Side-chain substitutions in a minibinder against a toxin-antitoxin repressor

The target is the cytotoxic translational repressor of a toxin-antitoxin stability system.

Target sequence: MNKINWTSKATKQARKLDRPVRVAIVDAVEQLAEMPDCQNVKALTNHLYGYRLRVGNYRVLFDWDGSIKIVEIQEVRKRDERTY

Starting binder sequence: QSSRLYFFLLRFFRRLGRLGEAAGRILSVVEDVAAAGADEEARTDTAVARVDRVLRELGVSETERRRALADLRREAREFFREYRQQ

Folding the sequences together gives this model.
């Protein structure tokens, strides 16, 4: 199982969310202890962070490495709107 | 604590296209930087020196190393400044 570390940035972003959304995100993030066997996760290409977890209209950006067994939560952001 | 530095280095090597080759070396670099103490300049110097050693062991040319290490020095200074403030 992986250890889940929250960066200060991600923690601040999550604290700004309404409680039901924050609870859903924290619950979904706890499931990342099972990386790489996780739903709603995509590996990102040409991005600052390695992975994204989808939670409703939100995206959790994180890094994970199996050799150290750490998930580091980098940002919690609302899904970008399309240009159209 | 030190996971932030681990992932900083991981992203650096990934950006160079060398993560597969360097991955086994990252933890040792993190440990050496931690041993350098709390001074931001000392940590930066150690990070640059140890990553240079890794790149040399991987056969990276002097020209490519010079460019990569200049970027690393700049980014590491910013990283350690932010790390202290958080």
């Amino acid at each position: 199982m992986n250890k889940i570390n929250w960066t200060s940035k991600a923690t601040k972003q999550a604290r700004k969310l309404d409680r039901p959304v924050r609870v859903a995100i924290v619950d979904a993030v706890e499931q990342l202890a099972e990386m790489p066997d996780c739903q709603n996760v995509k590996a990102l290409t040409n991005h600052l962070y390695g992975y994204r977890l989808r939670v409703g209209n939100y995206r959790v950006l994180f890094d994970w490495d199996g050799s150290i067994k750490i998930v580091e939560i980098q940002e919690v952001r609302k899904r970008d709107e399309r240009t159209y | 604590q030190s996971s932030r530095l681990y992932f900083f280095l991981l992203r650096f090597f990934r950006r160079l296209g060398r993560l597969g080759e360097a991955a086994g070396r990252i933890l040792s670099v993190v440990e050496d930087v931690a041993a350098a103490g709390a001074d931001e300049e000392a940590r930066t110097d150690t990070a640059v020196a140890r990553v240079d050693r890794v790149l040399r062991e991987l056969g990276v040319s002097e020209t490519e190393r010079r460019r990569a290490l200049a970027d690393l020095r700049r980014e590491a200074r910013e990283f350690f400044r932010e790390y202290r403030q958080q």

All structures and binding effects described here are computed, not measured.

Round 1 makes p.Tyr6Phe and p.Phe7Leu in the binder's first helix. Tyr6 hydrogen-bonds to target Asp65 and Ser67 and rests against Ile68, while Phe7 lies across target Asp63, Trp64, Asp65, Ile68, Ile70 and Glu72. The pair is predicted to destabilize the complex. No reliable binding mode emerges, and the loss of either the hydroxyl or the ring could be responsible.

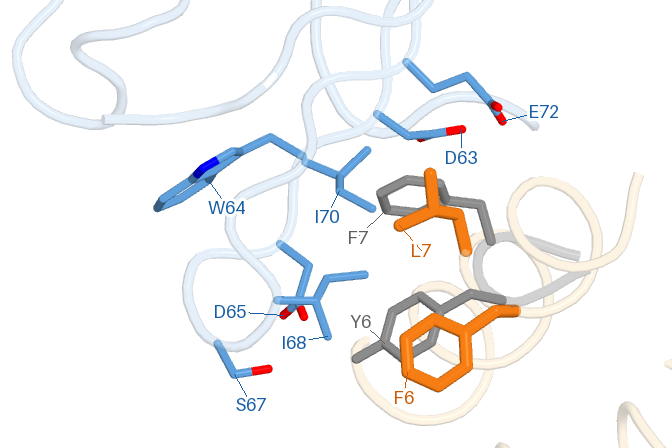
p.Tyr6Phe and p.Phe7Leu near target Asp65, Ser67 and Ile70, with old side chains gray, new ones orange and target residues blue. These views use one predicted model apiece and draw its polar contacts as dashes; the text goes by what most predictions agree on, which may be fewer bonds.

Round 2 combines p.Tyr6Asn with p.Leu10Thr, replacing the binder's tyrosine and a leucine that also leans on target Asp65. Again the prediction is destabilization, with the binder's placement uncertain. Both replacements are smaller and polar, so they may cover this surface less well.

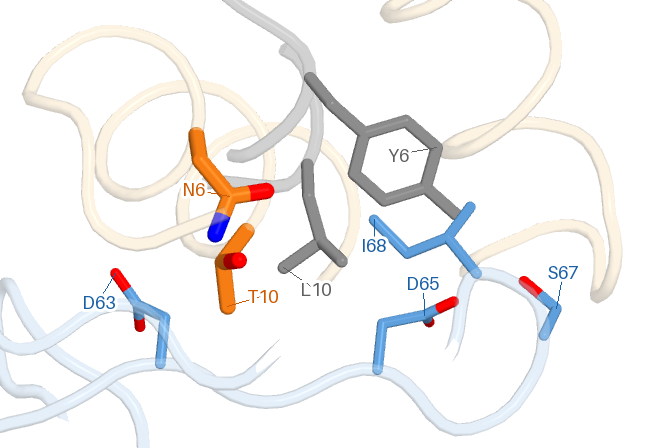
p.Tyr6Asn and p.Leu10Thr, overlaid on the earlier design's pose, near target Asp65, Ser67 and Ile68.

In round 3, p.Tyr6Lys accompanies p.Arg11His. Binder Arg11 touches target Leu48 and forms a salt bridge with Asp63. The variant is predicted to destabilize the complex and cannot be placed reliably. Lysine might suit the acidic Asp65, but it lacks tyrosine's flat packing face; histidine's share in the loss is unknown.

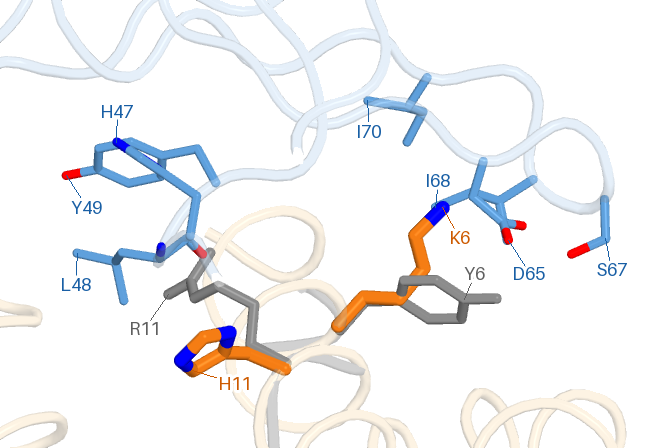
p.Tyr6Lys and p.Arg11His, overlaid on the earlier design's pose, near target Leu48, Tyr49 and Asp65.

Round 4 tries p.Arg4Lys and p.Arg11Leu. Binder Arg4 makes a backbone hydrogen bond with target Glu72, and Arg11 has its Leu48 and Asp63 contacts. A less stable complex is predicted. With no dependable arrangement to inspect, neither substitution can be singled out.

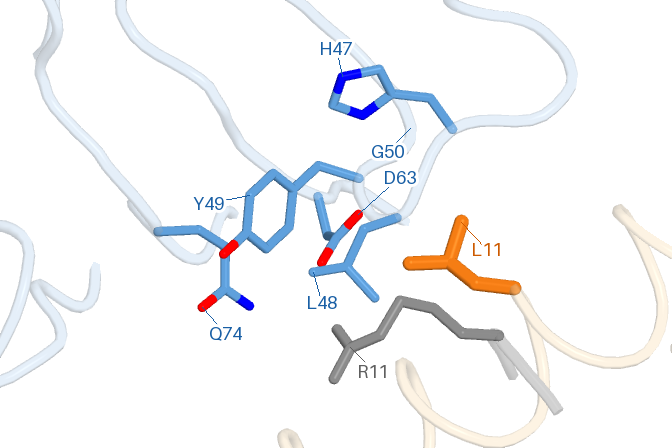
p.Arg11Leu near target Leu48, Tyr49 and Asp63.

Round 5 brings p.Leu10Ile and p.Arg14Val. Binder Leu10 sits against target Asp65, and Arg14 hydrogen-bonds to the backbone of target Leu48. These too are predicted to destabilize the complex, leaving its geometry unresolved. Valine's side chain cannot donate that hydrogen bond, which is one possible cause.

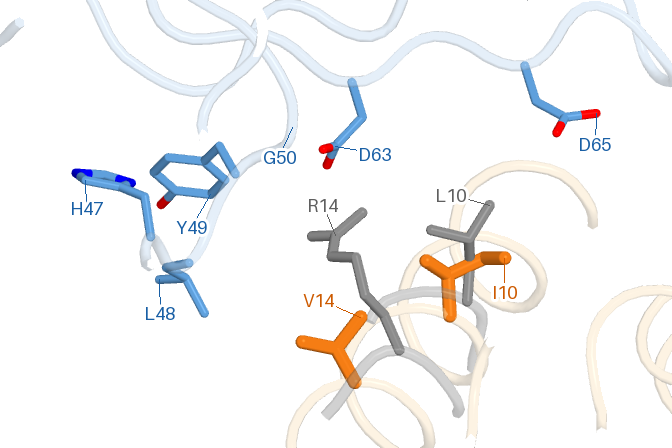
p.Leu10Ile and p.Arg14Val near target Leu48, Tyr49 and Asp65.

Round 6 tests p.Phe7Leu alone, at the binder ring that spans the target patch from Asp63 to Glu72. It is predicted to destabilize the complex, and no convincing pose remains. Since leucine is also hydrophobic, the patch probably needs the breadth of an aromatic ring. The starting design is still the running best.

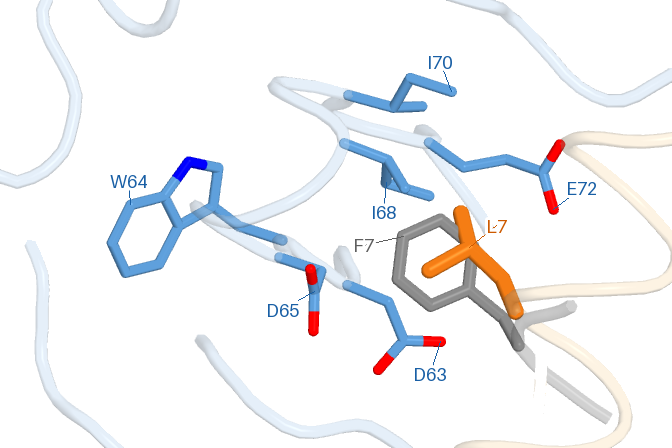
p.Phe7Leu near target Trp64, Ile68 and Ile70.

Round 7 pairs p.Ser3Gly with p.Ala23Lys. Binder Ser3 hydrogen-bonds to target Asn5 and Glu72 and touches Ile70; Ala23, in the second helix, has no lasting target contact. The pair is predicted to stabilize the complex and becomes the running best. Gly3 only grazes Ile70 and Glu72, and binder Leu10 loosens from Asp65, but Lys23 forms a salt bridge with that aspartate. The added charge pairing is a plausible cause, although glycine may contribute too.

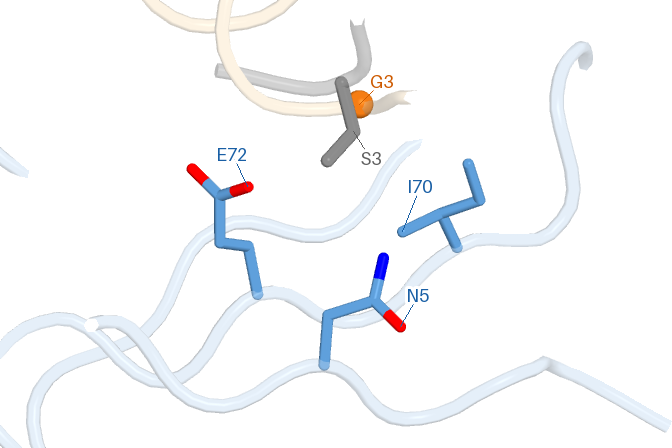
p.Ser3Gly near target Asn5, Ile70 and Glu72.

Round 8 makes p.Glu41Gly in the binder's third helix, where the glutamate has no persistent contact with the target. Predicted stability is essentially unchanged. Glycine makes no contact either, as expected this far from the interface, and it is not kept.

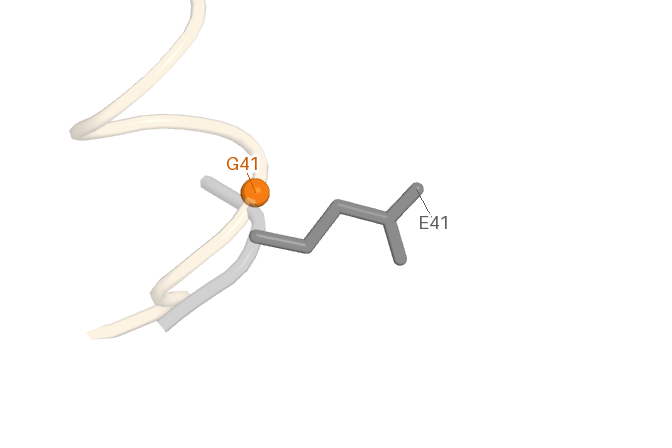
p.Glu41Gly, with no target residue close enough to draw.

Round 9 introduces p.Arg4His and p.Leu27Ala. In the running best, Arg4 merely brushes target Glu72, and Leu27, in the second helix, packs against target Ile68. Together they are predicted to stabilize the complex, and both are carried forward. His4 hydrogen-bonds to Glu72, with a backbone hydrogen bond as well, while Ala27 gives up the Ile68 contact. Binder Arg11 gains a hydrogen bond to target Gln74, and binder Tyr83 one to the backbone of target Ser8. Histidine may fit beside Glu72 better, or the smaller alanine may let the binder settle differently.

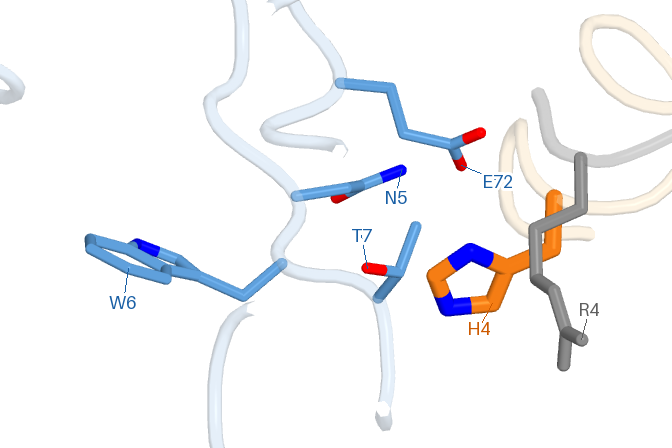
p.Arg4His near target Asn5, Thr7 and Glu72.

Round 10 tries p.Gln1Ala and p.Phe7Tyr. The binder's terminal Gln1 just reaches target Lys3, and Phe7 occupies its usual patch. The predicted effect is roughly neutral, so the running best stands. Ala1 grazes target Ile70, and binder Leu10 returns to Asp65. Tyr7 keeps most of the ring's packing and hydrogen-bonds to the target backbone at Asp65 and Ile70. The ring seems to be what matters, with the new bonds perhaps only repaying the cost of taking a hydroxyl out of water.

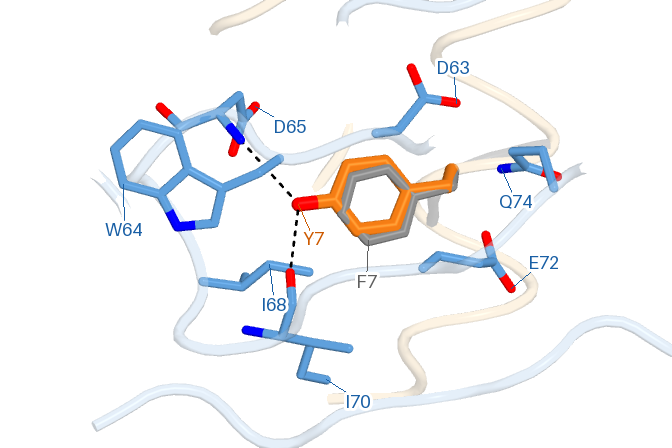
p.Phe7Tyr near target Trp64, Asp65 and Ile70.

Round 11 isolates p.Tyr6Phe. Binder Tyr6 now hydrogen-bonds to target Asp65 and packs against Asp65 and Ile68. Removing its hydroxyl is predicted to destabilize the complex. Phe6 retains the packing but loses the hydrogen bond, which suggests that this position needs a polar tip as well as a ring.

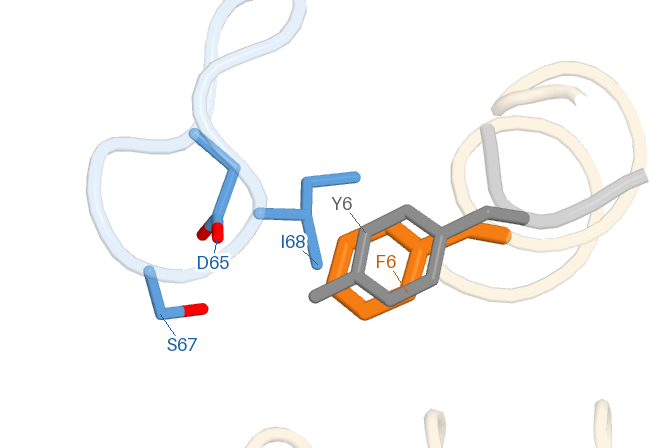
p.Tyr6Phe near target Asp65, Ser67 and Ile68.

Round 12 makes p.Leu10Lys and p.Arg11Lys. Binder Leu10 lightly contacts target Asp63 and Asp65. Arg11 by now forms salt bridges with target Asp63 and Glu72, hydrogen-bonds to Gln74 and touches Tyr49. The lysines are predicted to destabilize the complex. Lys10 pairs with Asp65, and Lys11 keeps Asp63 and lies against Leu48 and Tyr49, but loses Glu72 and Gln74. A salt bridge from binder Arg14 to Asp63 disappears, as does Tyr83's hydrogen bond. The binder's positive charges may be competing for the same aspartates.

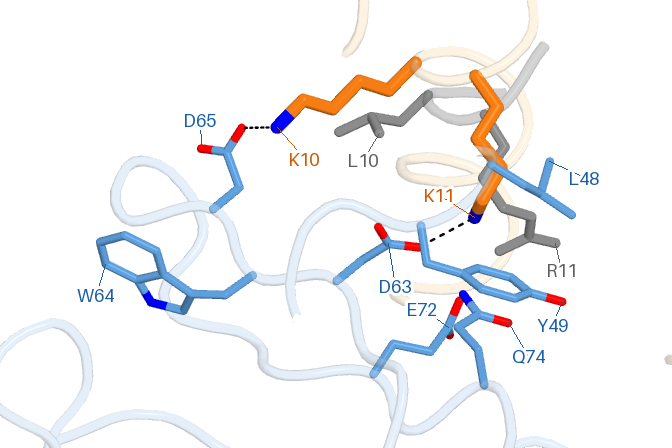
p.Leu10Lys and p.Arg11Lys near target Asp63, Asp65 and Glu72.

Round 13 changes the same binder residues with p.Leu10Asn and p.Arg11Ile, replacing the leucine's light contacts and the arginine's polar network. The complex is predicted to be about as stable as the running best, and neither is kept. Asn10 has no regular contact, Ile11 packs against target Leu48 and Tyr49, and binder Glu82 gains a salt bridge with target Lys12. These gains may offset the lost arginine contacts.

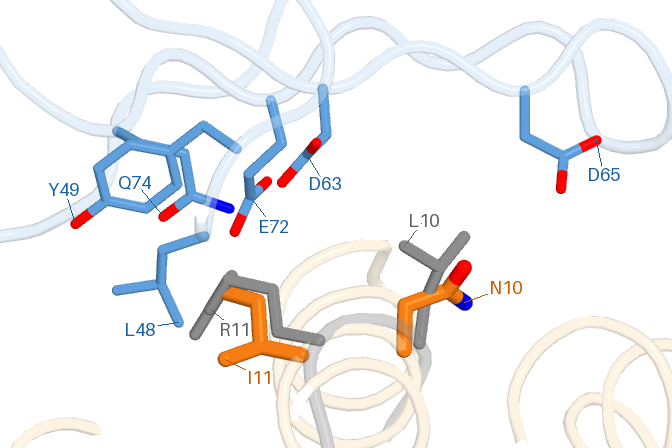
p.Leu10Asn and p.Arg11Ile near target Leu48, Tyr49 and Asp63.

Round 14 makes p.Arg11Val alone, again replacing the binder side chain that engages target Tyr49, Asp63, Glu72 and Gln74. It is predicted to stabilize the complex greatly and gives a new running best. Val11 nestles against target Leu48 and Tyr49, and the bridge from binder Glu82 to target Lys12 appears again. A compact hydrophobic group probably suits this spot, while binder Arg14 still satisfies Asp63. Isoleucine makes the same contacts, so they do not fully explain the gain. Its extra bulk could matter, as could leucine's in round 4, but each came with another substitution.

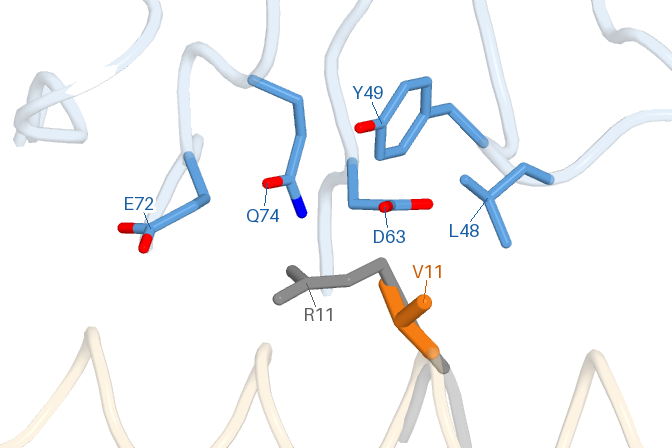
p.Arg11Val near target Leu48, Tyr49 and Asp63.

Round 15 combines p.Gly3Met with p.Phe7Met. Binder Gly3 skims target Asn5, Ile70 and Glu72, next to the patch that Phe7 covers. A large destabilization is predicted, with no trustworthy pose. Losing the ring is a likely cause, given round 6, and methionine at position 3 may add crowding.

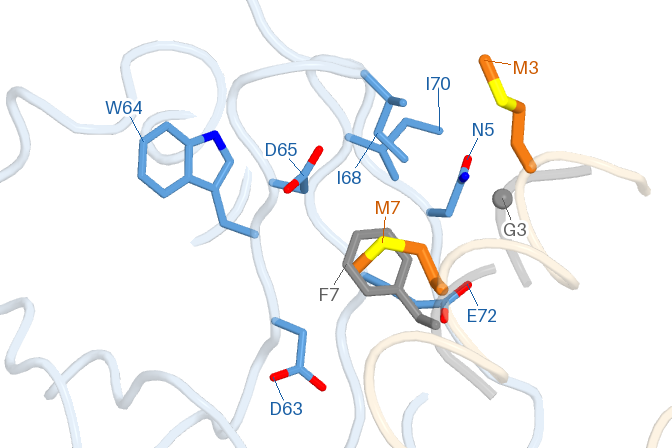
p.Gly3Met and p.Phe7Met near target Asn5, Trp64 and Ile70.

Round 16 pairs p.Phe7Met with p.Arg14Ser. Alongside Phe7's packing, binder Arg14 touches target Leu48 and Tyr49, hydrogen-bonds to the Leu48 backbone and pairs with Asp63. The variant is predicted to destabilize the complex severely, and its position on the target is unresolved. Serine is probably too short for arginine's roles, but the missing ring confounds that reading.

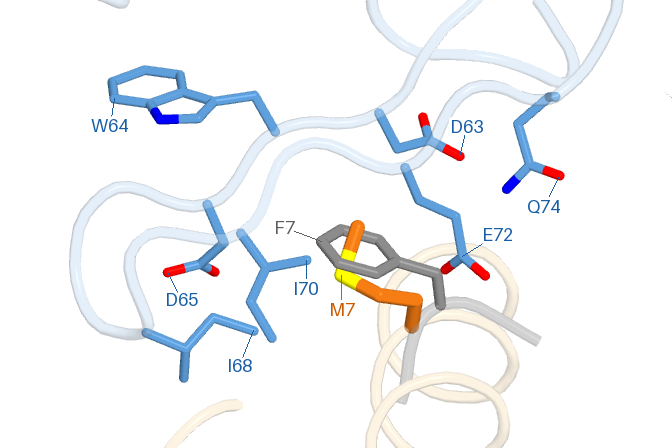
p.Phe7Met near target Trp64, Ile68 and Ile70.

Round 17 makes p.Glu82Trp and p.Gln86Asn. Binder Glu82, in the fourth helix, hydrogen-bonds to target Ser8 and pairs with Lys12; the terminal Gln86 no longer has a stable contact. The pair is predicted to destabilize the complex markedly. Trp82 only rests against Lys12, and Asn86 stays unengaged. The lost polar contacts of Glu82 are the likelier cause, though it is not tested alone.

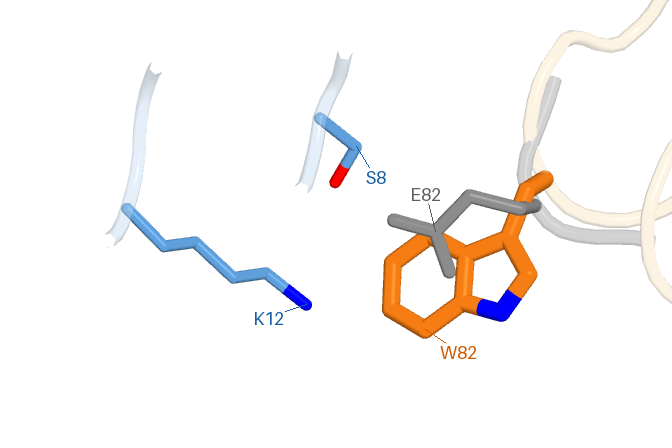
p.Glu82Trp near target Ser8 and Lys12.

Round 18 tries p.His4Pro and p.Tyr6Arg, at binder residues that hydrogen-bond to target Glu72 and Asp65, respectively. The complex is predicted to be far less stable, and no credible arrangement is found. Proline lacks histidine's hydrogen-bonding groups and may distort the helix, while arginine cannot reproduce the tyrosine ring.

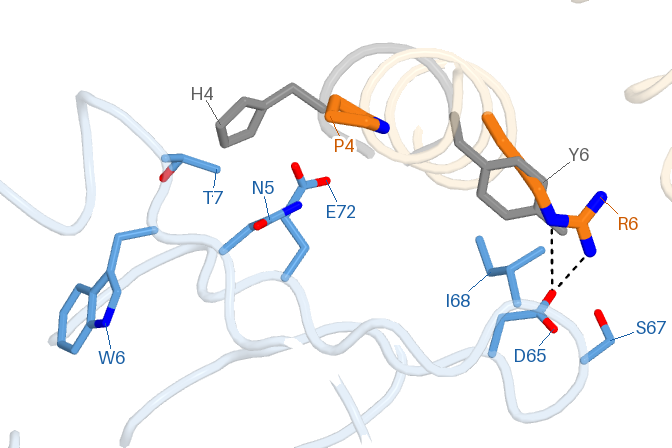
p.His4Pro and p.Tyr6Arg near target Asp65, Ile68 and Glu72.

The best design overall comes from round 14 and carries p.Ser3Gly, p.Arg4His, p.Arg11Val, p.Ala23Lys and p.Leu27Ala. It is predicted to form a much more stable complex than the starting design, with a confidently modelled interface.

Final binder sequence: QSGHLYFFLLVFFRRLGRLGEAKGRIASVVEDVAAAGADEEARTDTAVARVDRVLRELGVSETERRRALADLRREAREFFREYRQQ

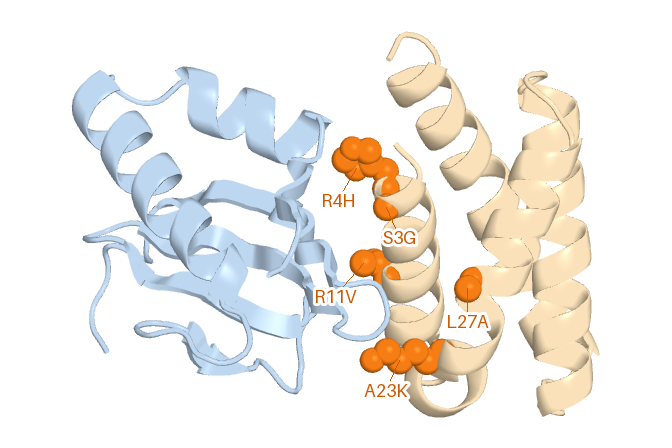
The whole final complex, with the target pale blue, the binder pale orange and side chains that differ from the start as orange spheres.

For this target, the predictions favor an aromatic ring at binder position 7, phenylalanine or tyrosine, over target Trp64, Ile68 and Ile70. They favor tyrosine at position 6 to hydrogen-bond to target Asp65, and valine at 11 against target Leu48 and Tyr49. Support for the other positions comes only from paired substitutions. In the binder it points to glycine at 3, histidine at 4 for target Glu72, arginine at 14 for Asp63 and the Leu48 backbone, lysine at 23 for Asp65, and glutamate at 82 for Ser8 and Lys12.

The predictions argue against removing the ring at 7 or the hydroxyl at 6, placing lysines at both 10 and 11, or trading the acid at 82 for bulk. Extra polar contacts are not enough in themselves: the largest predicted gain comes from exchanging a well-connected arginine for a small hydrophobic side chain.